# Minibinder substitutions against 4-hydroxy-tetrahydrodipicolinate synthase

The binder covered a patch of helices and loops on bacterial 4-hydroxy-tetrahydrodipicolinate synthase, an enzyme of lysine biosynthesis. This surface combined a pair of glutamates and several arginines with glycines, alanines and a phenylalanine. All structures and binding outcomes here came from computational prediction, and none was measured.

Target sequence: MPAIAGSWEIHMFRGSITAIVTPLDASGRVDLHALENLVNWQIEEGTQGLIPCGSTGESITLNNDERAAVIERVIKAANKRVPVIAGTGSSATWATIEATRQAEKLGADGVLVVTPAYNKPQQEGLYRHYAEVAKSTRLPVVLYNVPGRAAVNLLPETCARLSSEFKNIVAYKDAAANLEQTAQVMRLTKLTVLSGDDGLTFPMMAMGATGVISVASNVVPFAVRELVDACAARALDKARELHLKLLPLVNALFIETNPVPAKAALAALGRIEEHVRLPLAPLSDKSREALKKAMKEFGV

Starting binder, 80 residues: MTPEERIQQVTEAAKADLRARPPTLAVYEEVKNQLEPDLYALLAELEAEGYNIGDPDDNNILLAADGQLWLEYRRLKKAA

A model of the two together, with the target as the first chain:
């Protein structure tokens, strides 16, 4: 039988997906060689998708050329082994459209569009924002709701309105930390739901989410893949065990603002140099000791 | 034969194919790429036979099957 064309495009929003960090060198420049090595290692360890230039990728402190270089290198290094979903959201609709068109030209498989930060759009503003983004591209669009960063909450009714009107709005990254709201998105839409909170992946997948866009998978890609696989297999006792084992490390990766601890952990593993861009600062000594302890107890 | 047993039979065939070949990432990817259309074809057959599989269950079935294959690959690689 012939292979089903586009089969993994339909299902690219499933499994263990890494919101990959952006490595920097000692001069503060993007380290594309380290990034390429991270991509290969992630895929070898079982990661099923990659998101460059998300929040974890420090996209807000990258300029347009740097974002293009990062996205292009991740696409090239992945070499079609896994989908690459580019982070393109910003606080201005026109800028989000520009970034989305750039990612499409570079060959991204989809886009992850975070709610606008700071300007706190009304639900009608969020609707019109995402509507314009969806019209600007043929790529699949993932809605990304993260009230803790953006100070605005994309409500389930707005998700329903968007997903019923735009065929390319296909998935929802849930970082609202509100399982009742997660359930309402699932009830009101046919969106593919992905956990955006490492500490909630198990309960979200029990409710019908199909995977995670993970920070923890930067550090322990195999372990996050195991959790997702156990959830998908409905092996609830194993999934619970893996979930609880991961939780201290997950908590330590958010002891300071993400991705500061994740980059510190990767540096401790020898995968990258430990550099962030201002206004982020290096991990404090106190937090570093807590992170080292959590990593040792996890067995990494 | 139940739908679950038929799905598992397809998955076991992929694991057997993997066992017969060198335990490399490229071989795993090759076997995985064949497993997905085989499962899609079976799911289409099951729907035609009147079983209610549904889109969310399709994702979980594919994830679980790939998860079994991935675990087998890692065991073979470690043993090599």
């Amino acid at each position: 039988m012939p292979a089903i064309a586009g089969s993994w495009e339909i299902h690219m929003f499933r499994g263990s997906i890494t919101a990959i960090v952006t490595p920097l060198d000692a001069s503060g420049r993007v380290d594309l060689h380290a990034l390429e090595n991270l991509v290969n290692w992630q895929i070898e360890e079982g990661t099923q998708g990659l998101i460059p230039c998300g929040s974890t990728g420090e996209s807000i402190t990258l300029n347009n050329d740097e974002r293009a270089a990062v996205i292009e290198r991740v696409i090239k290094a992945a070499n079609k082994r896994v989908p690459v979903i580019a982070g393109t959201g910003s606080s201005a609709t026109w800028a989000t459209i520009e970034a989305t068109r750039q990612a499409e030209k570079l060959g991204a498989d989809g886009v992850l569009v975070v709610t606008p930060a700071y300007n706190k759009p009304q639900q009608e503003g969020l609707y019109r924002h995402y509507a314009e983004v969806a019209k600007s591209t043929r790529l699949p669009v993932v809605l990304y709701n993260v009230p803790g960063r953006a100070a605005v909450n994309l409500l389930p009714e707005t998700c329903a309105r968007l997903s019923s009107e735009f065929k390319n709005i296909v998935a929802y990254k849930d970082a609202a930390a509100n399982l009742e709201q997660t359930a309402q998105v699932m009830r009101l839409t046919k969106l593919t739901v992905l956990s955006g909170d490492d500490g909630l992946t198990f309960p979200m997948m029990a409710m019908g989410a199909t995977g995670v866009i993970s920070v923890a998978s930067n550090v322990v890609p195999f372990a996050v893949r195991e959790l997702v696989d156990a959830c998908a297999a409905r092996a609830l006792d194993k999934a619970r065990e893996l979930h609880l084992k991961l939780l201290p490390l997950v908590n330590a990766l958010f002891i300071e603002t993400n991705p500061v601890p994740a980059k510190a952990a990767l540096a401790a593993l020898g995968r990258i140099e430990e550099h962030v861009r201002l206004p982020l600062a290096p991990l404090s000594d106190k937090s570093r000791e807590a992170l080292k302890k959590a990593m040792k107890e996890f067995g990494v | 034969m139940t739908p679950e047993e038929r799905i598992q039979q397809v998955t076991e065939a992929a694991k057997a194919d993997l066992r017969a070949r060198p335990p490399t990432l490229a071989v795993y990817e090759e076997v995985k790429n064949q497993l997905e259309p085989d499962l899609y074809a079976l799911l289409a057959e099951l729907e035609a036979e009147g079983y209610n599989i549904g889109d969310p269950d399709d994702n979980n079935i594919l994830l679980a099957a790939d998860g079994q294959l991935w675990l087998e690959y890692r065991r073979l690689k470690k043993a090599a």

The binder's second helix lay against target His11, Arg14, Ile43, Glu44 and Arg81. Its third helix reached target residues including Glu45, Gly46, Phe222, Arg225 and Ala232. Each design was made from the best so far, called the parent, and compared with it.

## Leucine 71 to lysine

Binder Leu71, in the third helix, had no lasting contact with the target. Predicted affinity rose sharply with lysine, and this design became the parent. Lys71 made no lasting contact either, so the contacts did not explain the gain.

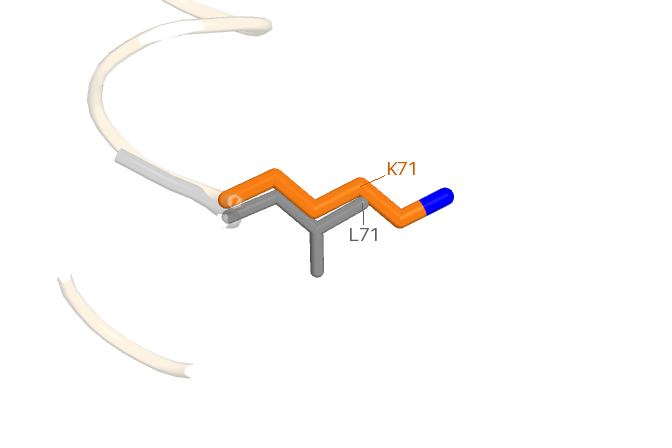
Leucine 71 to lysine, with the old side chain gray and the new one orange; target residues, blue in close-ups, were too distant to draw. In every panel, a dashed line is a polar contact in that particular model; some don't hold up in repeat predictions, and the text doesn't count them.

## Tyrosine 28 to arginine

Tyr28, in the binder's second helix, only grazed target Arg225. The substitution was computed to be strongly unfavorable and was dropped. Arg28 placed a positive charge near Arg225, while binder Glu29 and Trp70 lost their packing on target Arg81 and Phe222, respectively. Repulsion, loss of the aromatic ring, or both may have unsettled the interface.

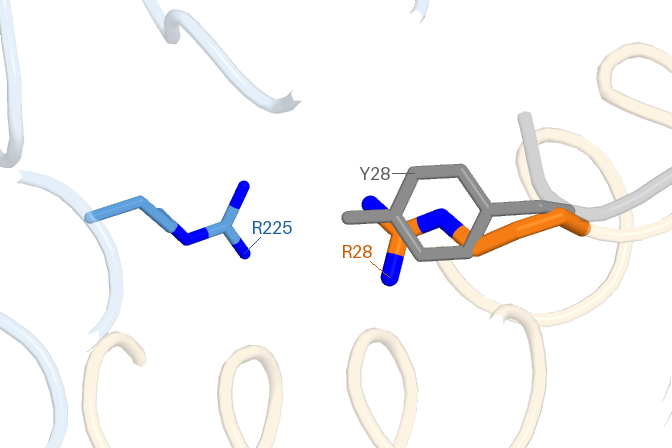
Tyrosine 28 to arginine, beside target Arg225.

## Tryptophan 70 to tyrosine

Binder Trp70 rested on target Glu45, Gly46, Phe222 and Arg225. With tyrosine, predicted affinity was essentially unchanged, and the parent stayed. Tyr70 kept that packing and hydrogen-bonded to the target backbone at Glu44, Glu45 and Gly46, while binder Tyr73 gained a hydrogen bond to Glu44. The extra bonds brought no evident benefit here.

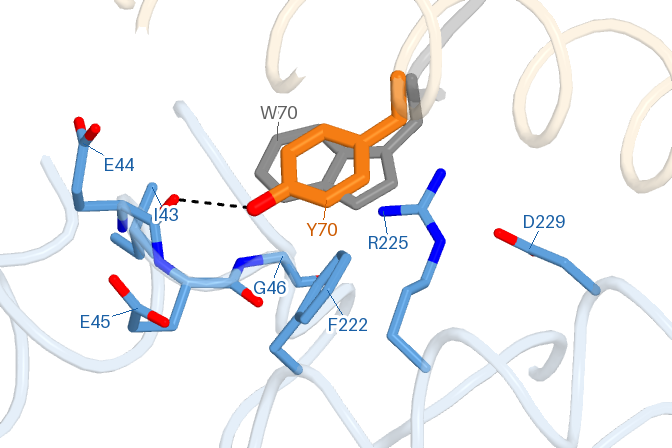
Tryptophan 70 to tyrosine, among target Glu44, Glu45, Gly46, Phe222 and Arg225.

## Leucine 25 to asparagine, glutamate 36 to serine and tyrosine 40 to serine

Along the binder's second helix, Leu25 lay against target Ile43 and Glu44, and Tyr40 against target His11. Binder Glu36 hydrogen-bonded to that histidine and formed a salt bridge with target Arg14. The design was far inferior by the score and was discarded. All three new residues merely brushed the target, although binder Leu62 gained packing on target Ile10. The lost packing and charge pairing probably mattered, but their shares could not be separated.

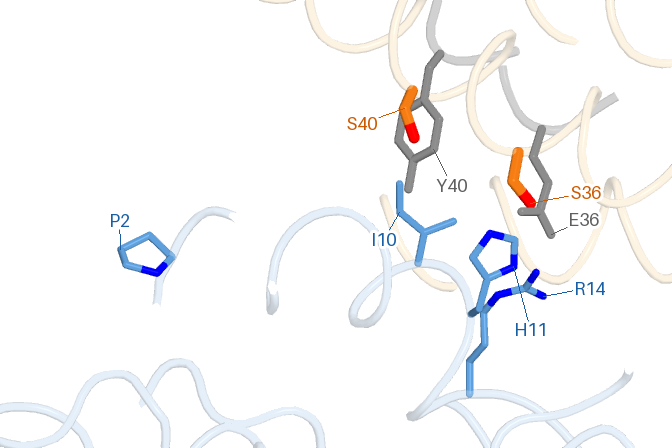
Tyrosine 40 to serine and glutamate 36 to serine, near target Ile10, His11 and Arg14.

## Glutamate 29 to glutamine, glutamate 47 to arginine and asparagine 59 to threonine

In the parent, Glu29 leaned on target Arg81, while binder Glu47 and Asn59 had no consistent partner. Predicted affinity rose, and all three substitutions were carried forward. Gln29 added a hydrogen bond to the Arg81 backbone, Thr59 settled against target Arg14 and Thr210, and Arg47 found no steady contact. Binder Leu63 lost its packing on target Val228. The new contacts may have helped, but no substitution was tested alone.

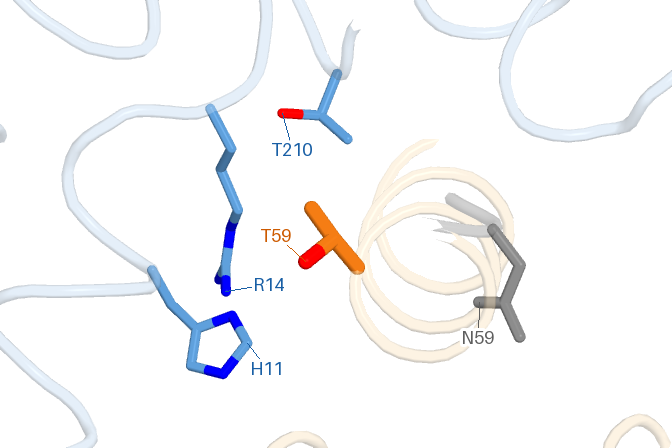
Asparagine 59 to threonine near target His11, Arg14 and Thr210, with the old binder laid onto the new pose.

## Proline 56 to valine

Pro56, in the binder's third helix, made glancing contact with target Gly208 and Thr210. Valine was computed to be neutral and was not retained. It formed no persistent contact with the target.

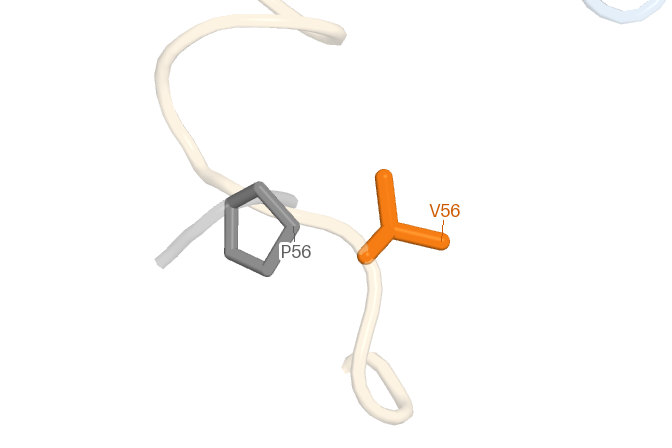
Proline 56 to valine, with the old binder laid onto the new pose and no target residue near enough to draw.

## Tryptophan 70 to arginine

The parent's Trp70 still covered target Glu45, Gly46, Phe222 and Arg225. Predicted affinity fell steeply with arginine, so the parent was kept. The variant could not be placed reliably on the target. A flexible, charged side chain was probably a poor replacement for a ring beside Phe222 and the positive Arg225.

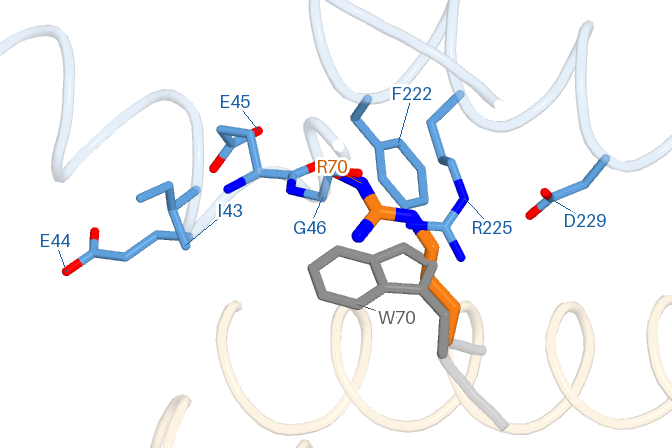
Tryptophan 70 to arginine, with target Glu45, Gly46, Phe222 and Arg225.

## Tryptophan 70 to tyrosine on the later parent

Binder Trp70, with the same four partners, was changed to tyrosine in a parent that now carried Gln29, Arg47 and Thr59. This design was superior by the score and became the parent. Tyr70 again preserved the packing and bonded to the backbone of target Glu44, Glu45 and Gly46, while binder Tyr28 lost a hydrogen bond to target Arg225. Since the same Tyr70 contacts had earlier brought no gain, the benefit apparently depended on the rest of the binder.

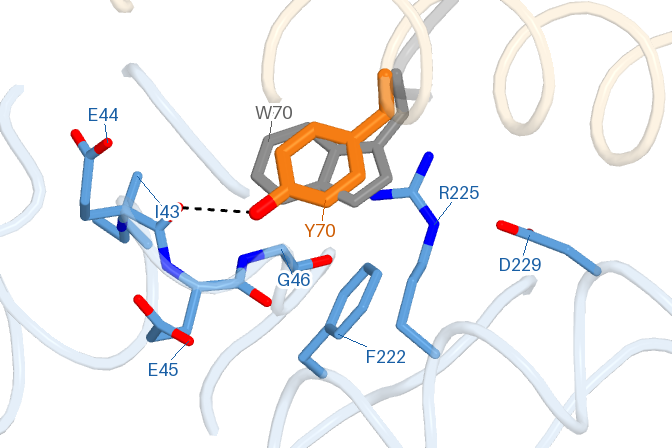
Tryptophan 70 to tyrosine, beside target Ile43 through Gly46, Phe222 and Arg225.

## Leucine 25 to tyrosine

In this parent, Leu25 only skimmed target Ile43, Glu44 and Arg81. Predicted affinity held level, and leucine remained. Tyr25 packed against Ile43 and Arg81, binder Gln29 bonded to the backbone of target Lys80, and binder Tyr73 and Lys77 met Glu44. More contact did not translate into a computed advantage.

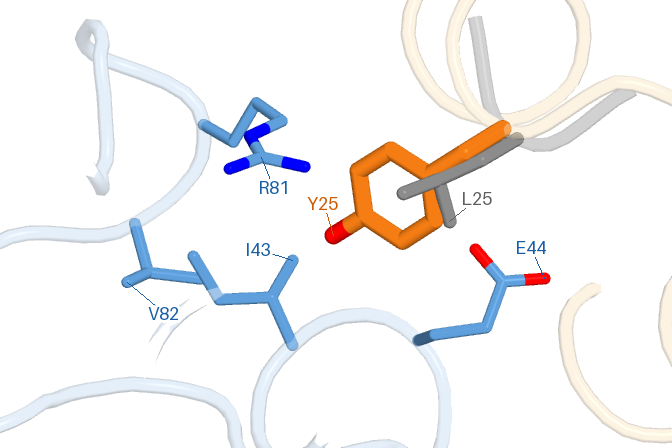
Leucine 25 to tyrosine, near target Ile43, Glu44, Arg81 and Val82.

## Tyrosine 28 to threonine

Binder Tyr28 touched target Arg225 only lightly. Threonine made the design far inferior by the score, and it was set aside. No dependable bound arrangement emerged. Because both charged and uncharged replacements fared badly, the ring may have supported the binder's own structure, a role that its target contacts would not reveal.

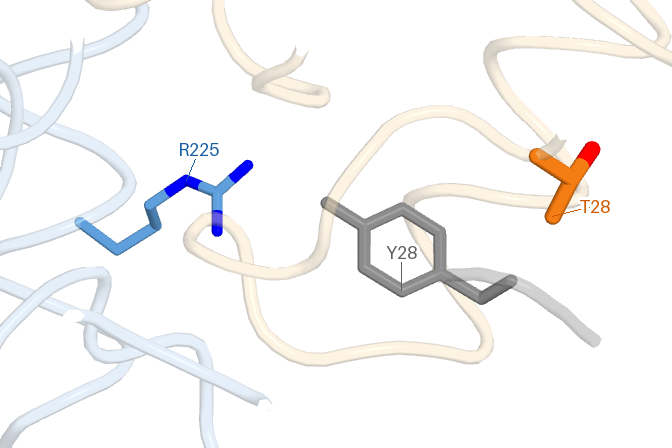
Tyrosine 28 to threonine beside target Arg225, with the variant laid onto the parent's pose.

## Proline 56 to valine and aspartate 58 to alanine

Binder Pro56 grazed target Gly208 and Thr210, and binder Asp58 had no steady partner. The pair was computed to be favorable and was carried forward. Val56 now packed against Gly208, while Ala58 made no lasting contact, and binder Lys32 no longer sat near the like charge of target Arg14. Alanine may have stabilized the helix, but it was never tested alone, and valine's neutral result had come from a different parent.

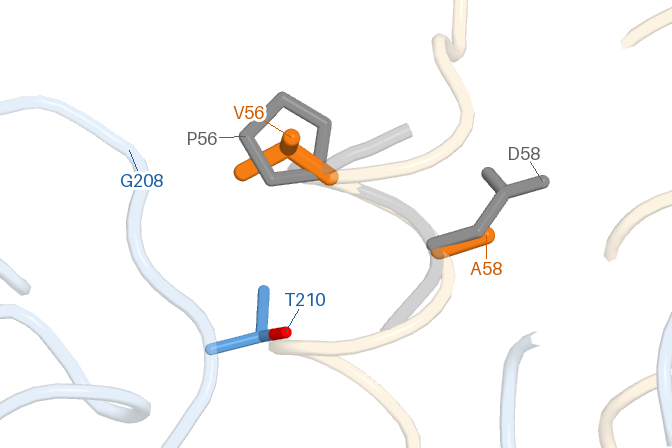
Proline 56 to valine and aspartate 58 to alanine, near target Gly208 and Thr210.

## Tyrosine 70 to phenylalanine

Binder Tyr70 bonded to the target backbone from Glu44 to Gly46 and rested on Glu45, Gly46, Phe222 and Arg225. Removing its hydroxyl left predicted affinity about the same, and tyrosine was retained. Phe70 kept the packing without the hydrogen bonds, suggesting that the ring mattered most. Elsewhere, binder Asp57 gained a salt bridge to target Arg234, and binder Tyr40 lost its packing on target His11.

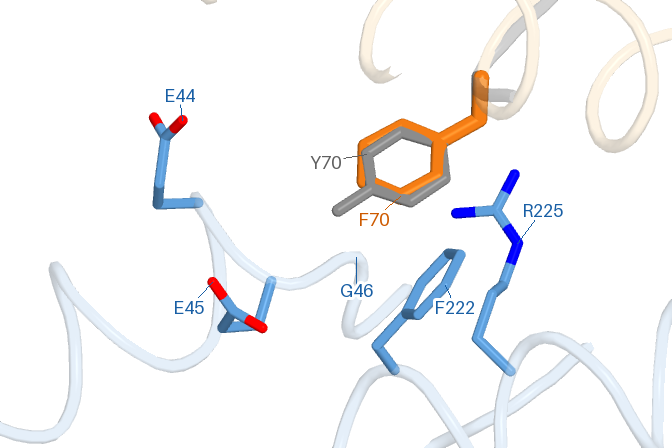
Tyrosine 70 to phenylalanine, among target Glu44, Glu45, Gly46, Phe222 and Arg225.

## Leucine 25 to methionine

The parent's Leu25 lay against target Ile43 and Glu44. Methionine was comparable by the score and was not adopted. It met the same two residues, as might be expected of a similar nonpolar side chain. Binder Tyr73 gained packing on Glu44, while binder Lys71 approached the like charge of target Lys238.

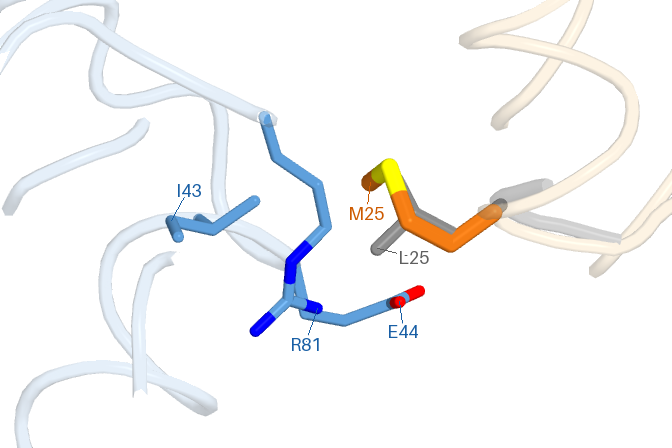
Leucine 25 to methionine, near target Ile43, Glu44 and Arg81.

## Alanine 64 to leucine and arginine 74 to lysine

Binder Ala64 touched target Ala233, and binder Arg74 formed a salt bridge with target Glu45 while lying against Phe222. Predicted affinity fell sharply, and neither substitution was kept. Leu64 still met Ala233, and Lys74 paired with target Glu44 and Glu45 but left Phe222. Binder Leu63 and Tyr70 lost packing on target Gly15 and Glu45, respectively. Either added bulk at position 64 or loss of arginine's flat guanidinium group could have shifted the helix.

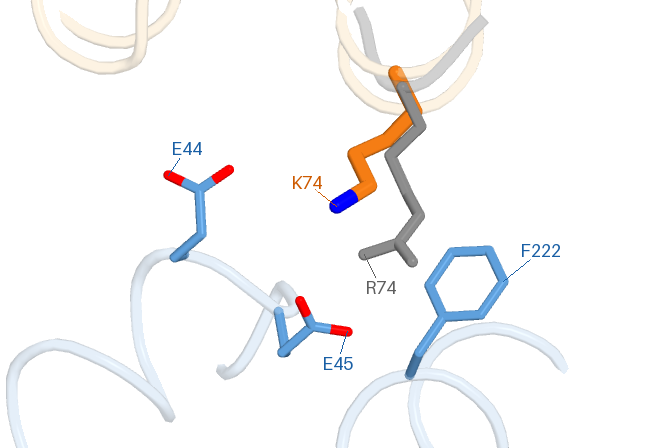
Arginine 74 to lysine, beside target Glu44, Glu45 and Phe222.

## Glutamine 29 to phenylalanine

Binder Gln29 leaned on target Arg81. The substitution was computed to make little difference, so the parent stood. Phe29 reached target Ile43 as well as Arg81, but binder Lys32 came near target Arg14, where repulsion may have offset the added packing.

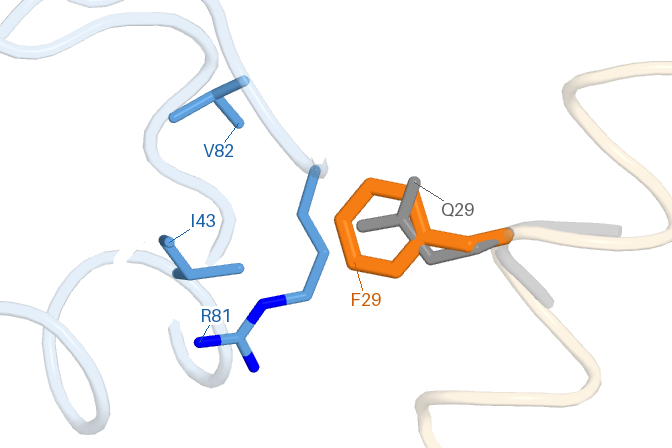
Glutamine 29 to phenylalanine, near target Ile43, Arg81 and Val82.

## Leucine 25 to valine, leucine 63 to isoleucine and tyrosine 70 to leucine

Binder Leu25 touched target Ile43 and Glu44, and binder Leu63 touched target Arg14, Gly15 and Ala232. Binder Tyr70 held its backbone bonds and packing around target Gly46. The design was inferior by the score and was dropped. Val25 lost steady contact, whereas Ile63 kept its partners and added target Thr210. Leu70 gave up the backbone bonds and the packing on target Glu45. Binder Asp66 lost its hydrogen bond to target Gln48, although binder Ala64 gained contact with Ala232. The smaller side chains at 25 and 70 were plausible causes, but neither was isolated.

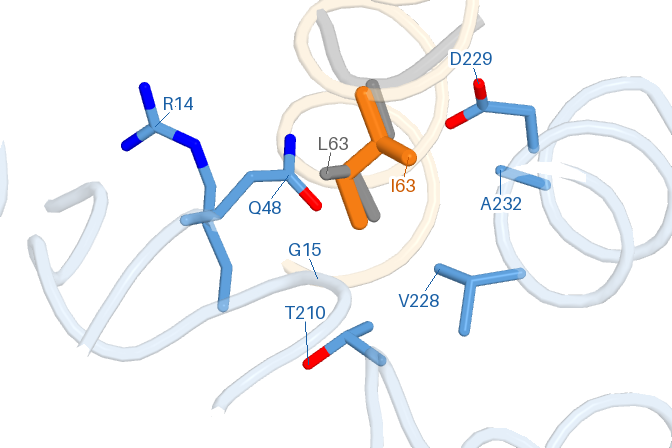
Leucine 63 to isoleucine, among target Arg14, Gly15, Thr210 and Ala232.

## The resulting binder and what the predictions favored

The best design came from proline 56 to valine with aspartate 58 to alanine, and it also carried Gln29, Arg47, Thr59, Tyr70 and Lys71. It was far superior to the start by the score, and its interface was predicted with confidence.

Final sequence: MTPEERIQQVTEAAKADLRARPPTLAVYQEVKNQLEPDLYALLAELRAEGYNIGDVDATNILLAADGQLYKEYRRLKKAA

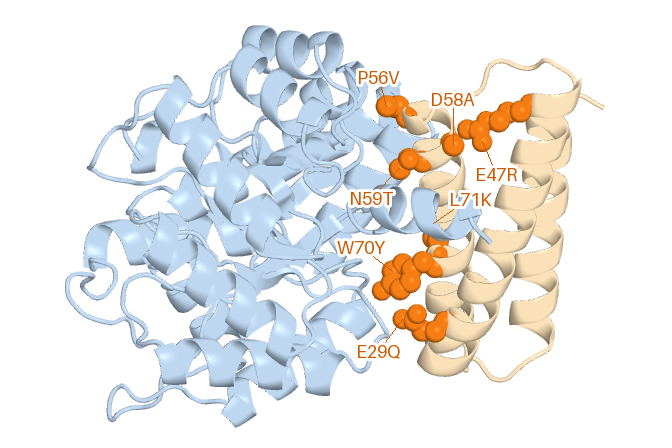
The final complex, with the target pale blue, the binder pale orange and the side chains that differed from the start as orange spheres.

The predictions favored an interface carried mainly by the binder's third helix. Position 70 called for an aromatic ring over target Glu45, Gly46, Phe222 and Arg225, with tyrosine and phenylalanine about equal. Around it, binder Asp66, Arg74 and Lys77 formed salt bridges with target Arg225, Glu45 and Glu44, respectively. Small and medium side chains at binder Val56, Thr59, Leu63 and Ala64 fitted against the target's loops and alanines. Lysine was preferred to leucine at 71, despite making no steady contact.

On the binder's second helix, the predictions favored keeping Tyr28 and, as a group, Leu25, Glu36 and Tyr40, the last two facing target Arg14 and His11. Larger side chains at 25 and 29 were tolerated without gain. The changes to avoid were arginine at 70, arginine or threonine at 28, small polar residues at 25, 36 and 40 together, Leu64 with Lys74, and the combination of Val25, Ile63 and Leu70.